The target is the phosphocarrier protein HPr from the Terrabacteria group.

Target sequence: MRVETIIKHEIGLHARPAAMFVQSASKYQADICVTYNGKEANGKSLLSVLGLGITKNAPITIHAVGQDSQAALQELQALIDGNFGE

Starting nanobody, numbered sequentially rather than by an antibody scheme: EVQLVESGGGLVQPGGSLRLSCTTSTSISNLLLLGWYRQAPGKQRELVASITIKGTLLYADSMKGRFTISRDNARNTVFLEMNNLTTEDTAVYYCNALRQVSPLNIENYWGQGTQVTVSS

Predicted starting complex, target first:
């Protein structure tokens, strides 16, 4: 299961947006991976997600594998579309 | 607490069409996502379709473009239009919503379900 989306938050996927992403991802049993510019990060690891260097308007891919992967991708896409509560 | 009430299920012949409705107890603009899941006997609940607050559509890979999700914000209602139904579509269909209740807390809500039966 995967989705392709664009991070439109002004600071990209850093600081509070990154923390919110990781918190949401960590609720699920599925393995979650974020891909940006050919680099991969564990979506449940704040340091790994920050290491991707995702900036405003970055196209990313979120891949989830597991029994609850659909629910995980739904929540993560909804969080991104809600601009991380901002 | 968000309450979700489904309607529109029933018995339909193969090749037929059906429209499901789900009314929410809160304004749709307060929800991050509305969607539909289904559960056939002996199977796990699976995504059918969802729509985010920005209108991003998510369909299960198994859907063949026969199903369309839409919403009416003025009526706090989300719809699932199902076309060219087959017996494989027989299931209980559940309305689903996500609400961001705080920066670090997203709550998940479910309706009671509506039965769809596709049979000759």
């Amino acid at each position: 299961m995967r989705v392709e989306t664009i991070i439109k938050h002004e600071i990209g996927l850093h600081a509070r947006p990154a923390a919110m992403f990781v918190q949401s991802a960590s609720k699920y049993q599925a393995d979650i991976c974020v891909t940006y510019n050919g680099k991969e990060a564990n979506g449940k690891s704040l340091l790994s997600v920050l290491g991707l260097g995702i900036t405003k308007n970055a196209p990313i891919t979120i891949h989830a594998v597991g029994q609850d992967s659909q629910a995980a991708l739904q929540e993560l896409q909804a969080l991104i579309d809600g601009n991380f509560g901002e | 607490e968000v309450q979700l009430v489904e309607s529109g299920g029933g018995l339909v012949q193969p090749g037929g069409s059906l429209r499901l409705s789900c009314t929410t107890s809160t304004s749709i603009s307060n929800l991050l996502l509305l969607g539909w899941y289904r559960q056939a006997p002996g199977k796990q609940r699976e995504l059918v379709a969802s729509i985010t607050i920005k209108g991003t559509l998510l369909y299960a890979d198994s859907m063949k473009g026969r199903f369309t999700i839409s919403r009416d914000n003025a009526r706090n209602t989300v719809f699932l239009e199902m076309n060219n139904l087959t017996t494989e579509d027989t299931a209980v269909y559940y309305c689903n919503a996500l609400r961001q209740v705080s920066p670090l807390n997203i709550e998940n809500y479910w309706g009671q379900g509506t039965q769809v039966t596709v049979s000759s």

All structures and binding outcomes here were predicted by computer, and none was measured.

Trial 1 made L32K+T52P in the starting design and left predicted binding about the same. The binder's T52, in CDR2, had rested against target Q77, A78 and D81 and hydrogen-bonded to D81. Proline has no hydroxyl for that bond, and it lay against target L47 instead, while K32 in CDR1 lost leucine's faint contact with target A78 and G82. The binder had adopted a different pose, so the tie said little about either position. Neither substitution was kept.

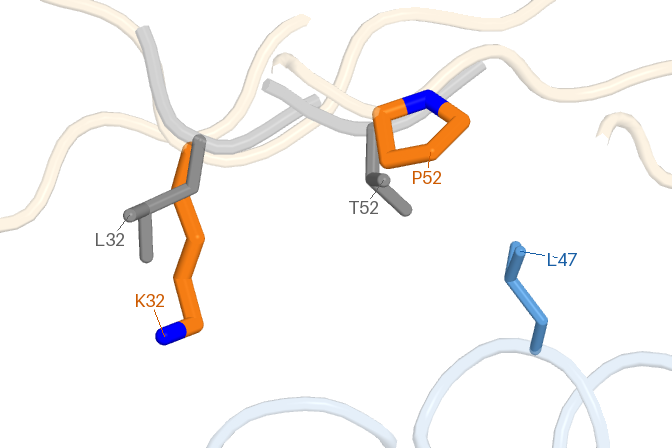
T52P+L32K with target L47, the old binder laid onto the new pose; old side chains are gray, new ones orange and target residues blue. Each close-up shows one of several predicted models, with close polar atoms joined by dashes; a bond that most other predictions lack is treated as absent in the text.

Trial 2, K54R, gave a predicted gain. Lysine at this CDR2 position had simply leaned on target D81. Arginine kept that contact and added a salt bridge to the aspartate and a hydrogen bond to its backbone. Its broad guanidinium group can donate hydrogen bonds in several directions, which may have helped in this particular design. The variant became the current lead.

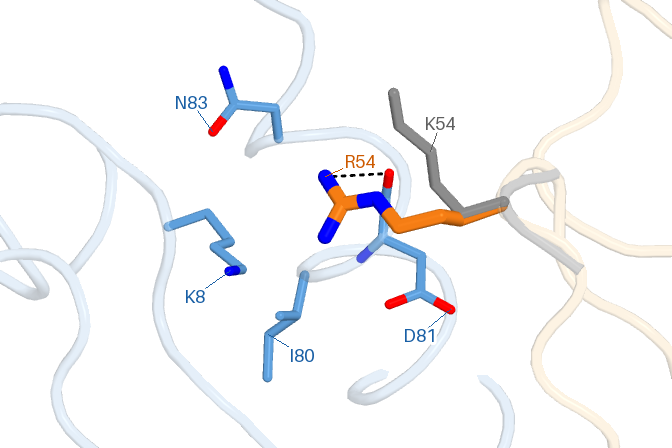
K54R beside target K8, I80, D81 and N83.

In trial 3, N105E+N108R brought a large predicted gain. Neither CDR3 asparagine had made lasting contact with the target, and E105 made none either. R108, however, hydrogen-bonded to target Y28 and Q74 and to the backbone of A71. A long side chain reaching polar groups beyond the range of asparagine was the likeliest explanation, although the trial did not separate the substitutions. Both entered the current lead.

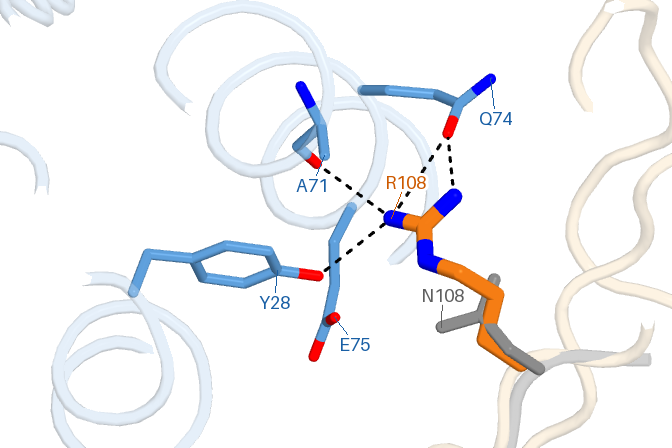
N108R with target Y28, A71, Q74 and E75.

Trial 4 tested L33Y+Q100T, and the result was a large predicted loss. In CDR1, Y33 retained leucine's contacts with target Q74 and A78 and added a hydrogen bond to Q74. Meanwhile, the binder's framework Y37 lost its hold on Q74, and its L47 lost a backbone hydrogen bond to target Q70. In CDR3, T100 lacked glutamine's bond to the backbone of target G85. The bulky tyrosine may have displaced its neighbours, but either substitution could have been costly, and both were dropped.

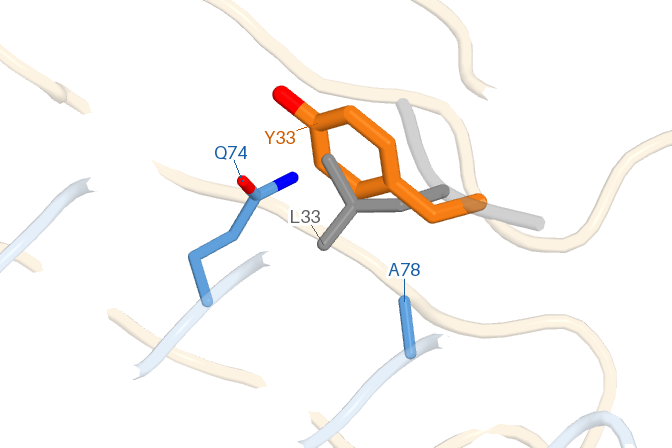
L33Y next to target Q74 and A78.

Trial 5 combined L33S+T56I for a predicted gain. The small S33 exchanged leucine's packing for a hydrogen bond to target Q74. The binder's N96 also gained a bond to Q74 and its L98 settled against that residue, although its S50 lost a bond there. In CDR2, I56 gave up threonine's hydrogen bond to target D81 and lay against Q77 and D81. Serine plausibly left more room around Q74, though this trial alone could not assign the credit. Both substitutions joined the current lead.

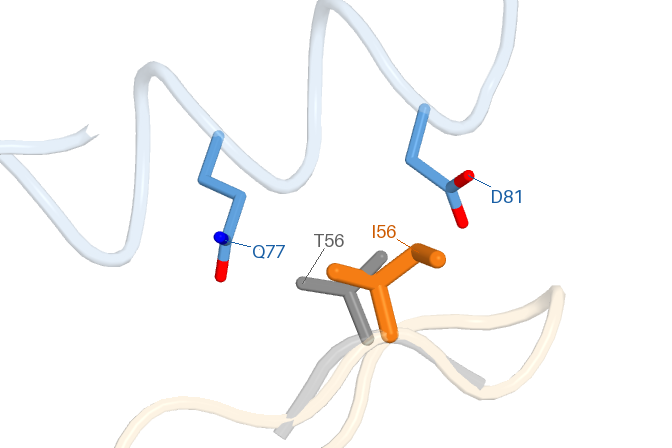
T56I alongside target Q77 and D81.

With L104D in trial 6, predicted binding was essentially unchanged. The CDR3 leucine had lain against target M20, whereas the aspartate used its backbone to hydrogen-bond to target Q23. The neighbouring binder residue P103 lost contact with target R16. Either the new bond offset the lost packing or this part of the loop contributed little. The current lead kept L104.

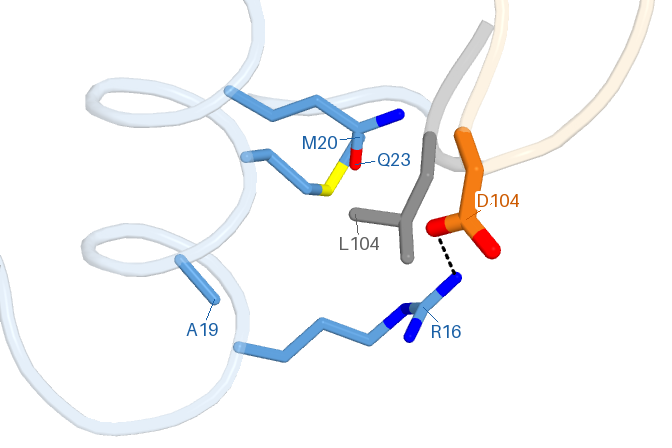
L104D near target R16, A19, M20 and Q23.

Trial 7 introduced L98R and produced a large predicted loss. L98, in CDR3, had fitted against Q74 and E75 on a target helix. With arginine, the binder could not be placed reliably, so there were no new contacts to interpret. A positive charge near E75 might look attractive, but the site probably suited a compact nonpolar side chain better than a long charged one. Leucine stayed.

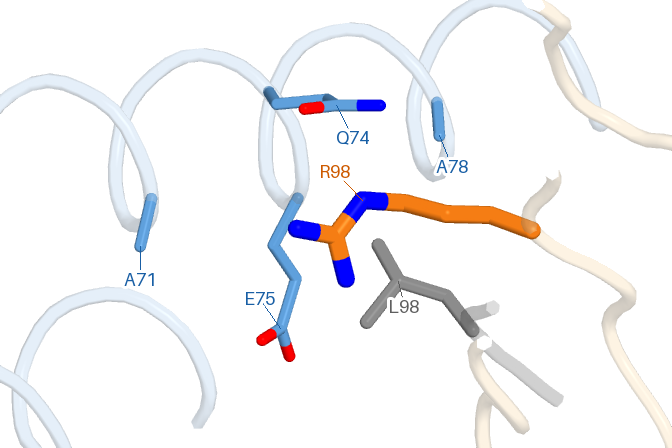
L98R with target A71, Q74, E75 and A78.

Trial 8, G55Y+L58V, ended in a predicted loss. Both positions lay in CDR2, where tyrosine at 55 only grazed target D81, as glycine had. L58 had reached target M1, L73 and Q74, while the shorter valine met only Q77. Withdrawal from that partly hydrophobic patch was a reasonable explanation, though replacing a flexible glycine could also have strained the loop. The pair was discarded.

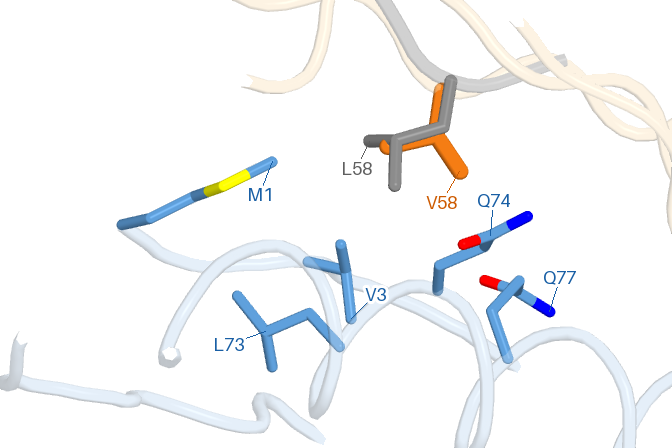
L58V among target M1, V3, L73, Q74 and Q77.

For trial 9, the substitutions were L32V+Q100A, and a loss was predicted. V32 sat more firmly against target A78 than leucine had. A100 lost glutamine's light contacts with target M20, L79 and G85, and the binder's P103 came away from target R16. These small shifts did not clearly explain the result, and the current lead stood.

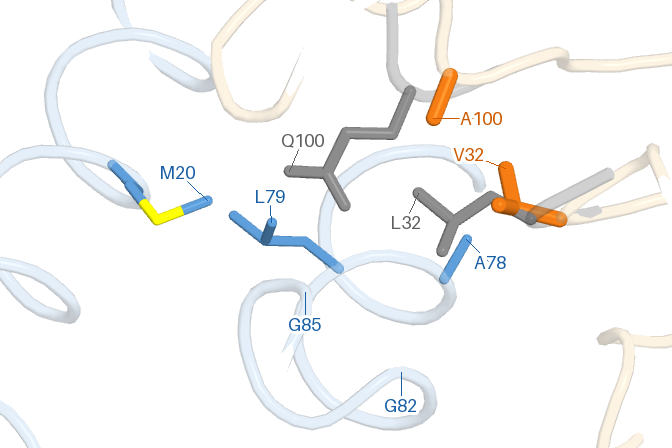
L32V+Q100A with target M20, A78, L79, G82 and G85.

Trial 10 restored two starting residues through R54K+I56T, with no appreciable change in predicted binding. K54 still touched target D81 but lacked the hydrogen bonds R54 had made to it. T56 recovered its own bond to D81, and the binder's I53 moved against that residue. The target aspartate seemed to accept either arrangement, which hinted that L33S had mattered more than T56I in trial 5. The current lead retained R54 and I56.

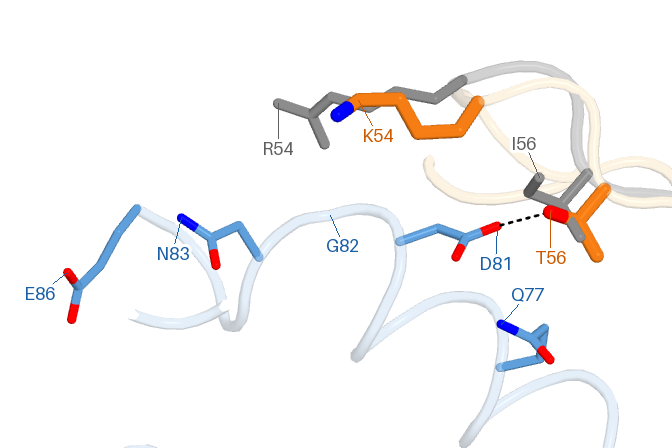
R54K+I56T beside target Q77, D81, G82, N83 and E86.

In trial 11, Q100D+R108N led to a large predicted loss. Returning to asparagine at 108 removed the hydrogen bonds to target Y28, Q74 and A71, along with the packing against A71. D100 made no lasting contact, but glutamine there had only brushed the target. The result mirrored trial 3 and supported an important role for R108, although the new negative charge at 100 may have added to the cost. Neither change was carried forward.

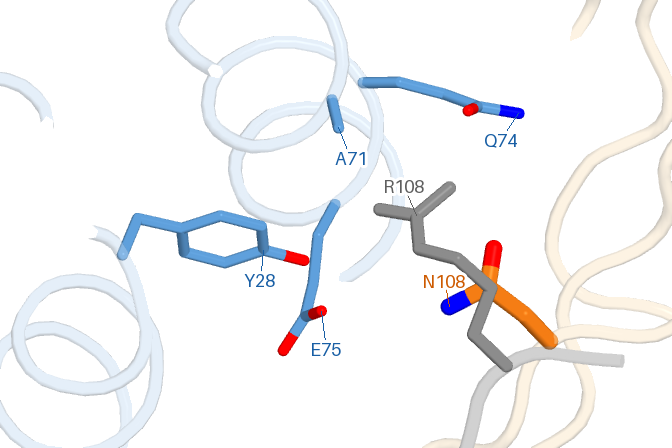
R108N near target Y28, A71, Q74 and E75.

Trial 12 made R54K alone, and predicted binding held level. Lysine preserved the packing against target D81 and the hydrogen bond made by the binder's backbone, losing only the bond to the target's backbone. The salt bridge seen in trial 2 was already absent from the current lead, which may explain why arginine no longer had a clear advantage. A substitution's value can shift as its surroundings change. R54 remained in place.

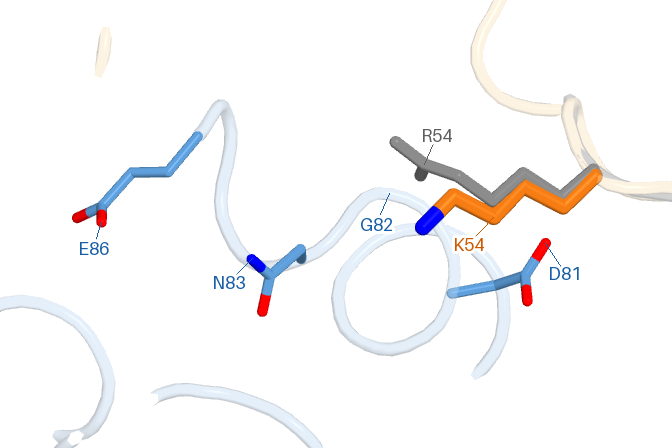
R54K with target D81, G82, N83 and E86.

Trial 13 paired R54S+N96Y, and the predicted loss was large. In the current lead, R54 had engaged target D81, and N96 in CDR3 had hydrogen-bonded to target Q74. The variant had no dependable binding geometry. Serine may have been too short to cover D81, or tyrosine too large for the crowded space around Q74, but these possibilities could not be distinguished. Both substitutions were set aside.

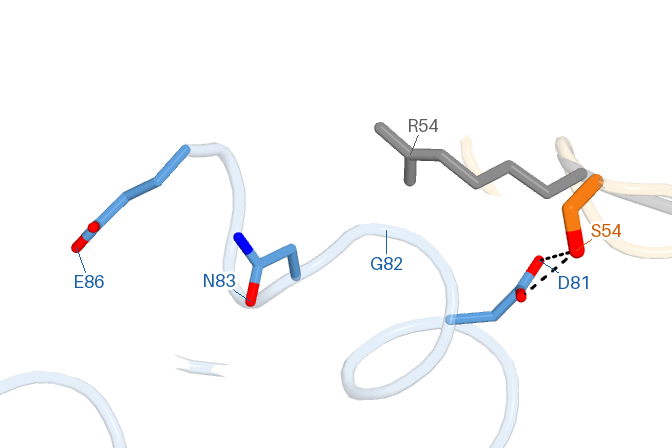
R54S shown with target D81, G82, N83 and E86.

Trial 14, I53L+R108I, registered a predicted loss. In CDR2, L53 lost what had been only glancing contact with target D81 and G82. I108 merely skimmed target Y28 and E75, and its hydrocarbon side chain could not replace arginine's hydrogen bonds. Position 108 again seemed the likelier cause, though it had again changed alongside another residue. The current lead was unchanged.

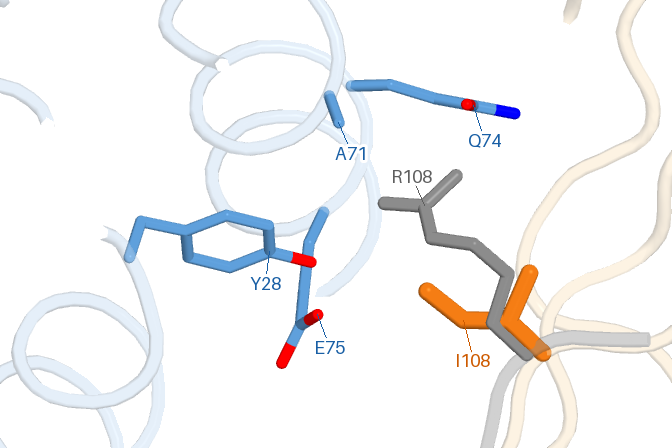
R108I beside target Y28, A71, Q74 and E75.

When trial 15 introduced L57Q+L98F, a large predicted loss followed. Q57 in CDR2 gave up a marginal contact with target Q77, and F98 met the same target residues as leucine, Q74 and E75. Contacts shifted elsewhere: the binder's T52 left target A78 as its S33 moved against it, and its L104 switched from target M20 to R16. The larger ring may have disturbed the overall fit, consistent with trial 7, but Q57 could not be excluded. Neither was kept.

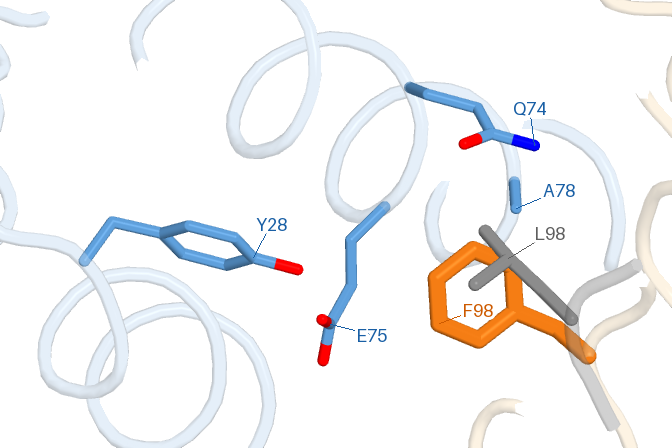
L98F among target Y28, Q74, E75 and A78.

The I53R substitution of trial 16 was neutral in the prediction. Like isoleucine, arginine stayed at the fringe of target D81 and G82. It formed no salt bridge, and the adjacent binder residue R54 lost its bond to the backbone of D81. Simply adding positive charge near an acidic residue was apparently not enough, and the current lead kept I53.

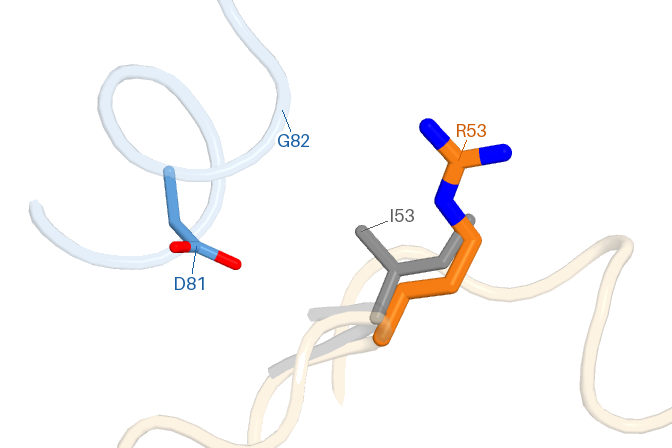
I53R next to target D81 and G82.

Trial 17 tested L32F+L104D and returned a predicted loss. F32 pressed against target A78 and L79, where leucine had made only slight contact with A78 and G82. D104 repeated its backbone hydrogen bond to target Q23. Because L104D alone had been neutral, the phenylalanine or its combination with aspartate was the probable cause. The added packing gave no clear reason for the loss, and the pair was dropped.

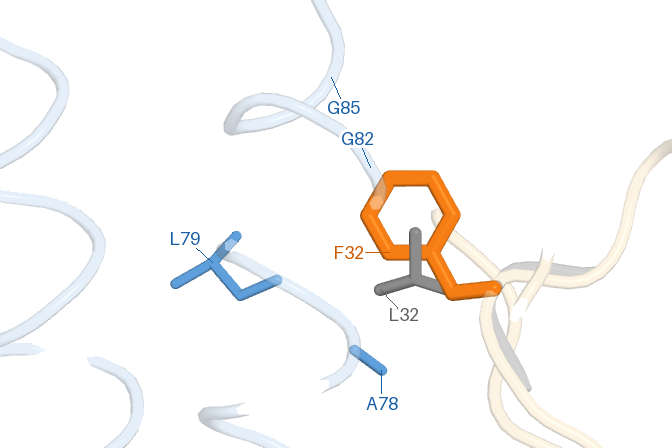
L32F with target A78, L79, G82 and G85.

In trial 18, L32H on its own caused a predicted loss. Histidine lightly touched target A78 and G85, much as leucine had touched A78 and G82, and the binder's P103 lost contact with target R16. The contacts explained little. Leucine may have helped to shape CDR1 without gripping the target directly, and it was retained.

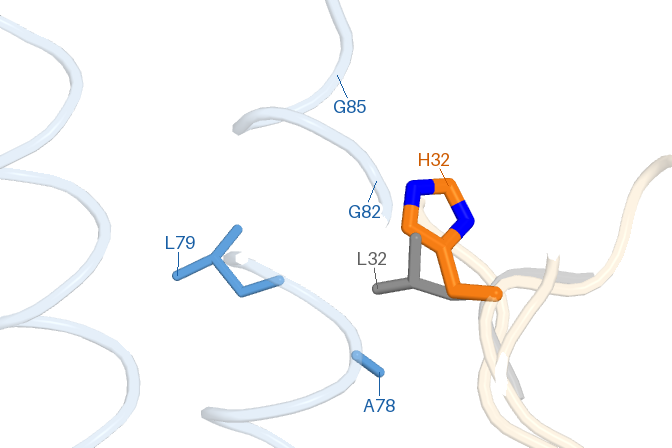
L32H near target A78, L79, G82 and G85.

The best design overall came from trial 5 and carried L33S+K54R+T56I+N105E+N108R. It showed a large predicted gain over the starting nanobody, and its interface was modelled with confidence.

Final sequence: EVQLVESGGGLVQPGGSLRLSCTTSTSISNLLSLGWYRQAPGKQRELVASITIRGILLYADSMKGRFTISRDNARNTVFLEMNNLTTEDTAVYYCNALRQVSPLEIERYWGQGTQVTVSS

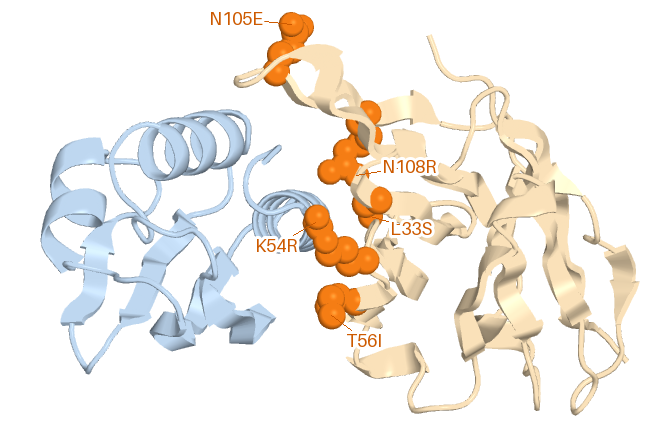
The whole final complex, with the target in pale blue, the binder in pale orange and the side chains that differ from the start as orange spheres.

Against this target, the predictions favored a binder that covered the helix running from Q70 to G82 and closely surrounded its Q74. The binder's S33, Y37, N96 and R108 hydrogen-bonded to that glutamine, while S50, L58 and L98 lay against it. The preferred side chains appeared to be a long hydrogen-bond donor at 108, where arginine also reached target Y28 and A71, a small polar residue at 33, and leucine at 58 and 98. Of these positions, only 98 was tested alone.

Around target D81, the predictions allowed more freedom. With the binder's T52 bonded to the aspartate, arginine or lysine served at 54 in the final design, and threonine could replace isoleucine at 56 alongside that lysine. Binder positions 53 and 104 each tolerated a charged residue. Further contacts came from framework L47 with target Q70, and from CDR3 I106 with target K27, E75 and L79, though neither binder position was varied.

The predictions disfavored arginine at binder position 98 and histidine at 32. On the less direct evidence of paired substitutions, they also argued against aromatic rings at 33, 96 or 98, valine or phenylalanine at 32, shorter side chains at 58 or 100, and the removal of R108.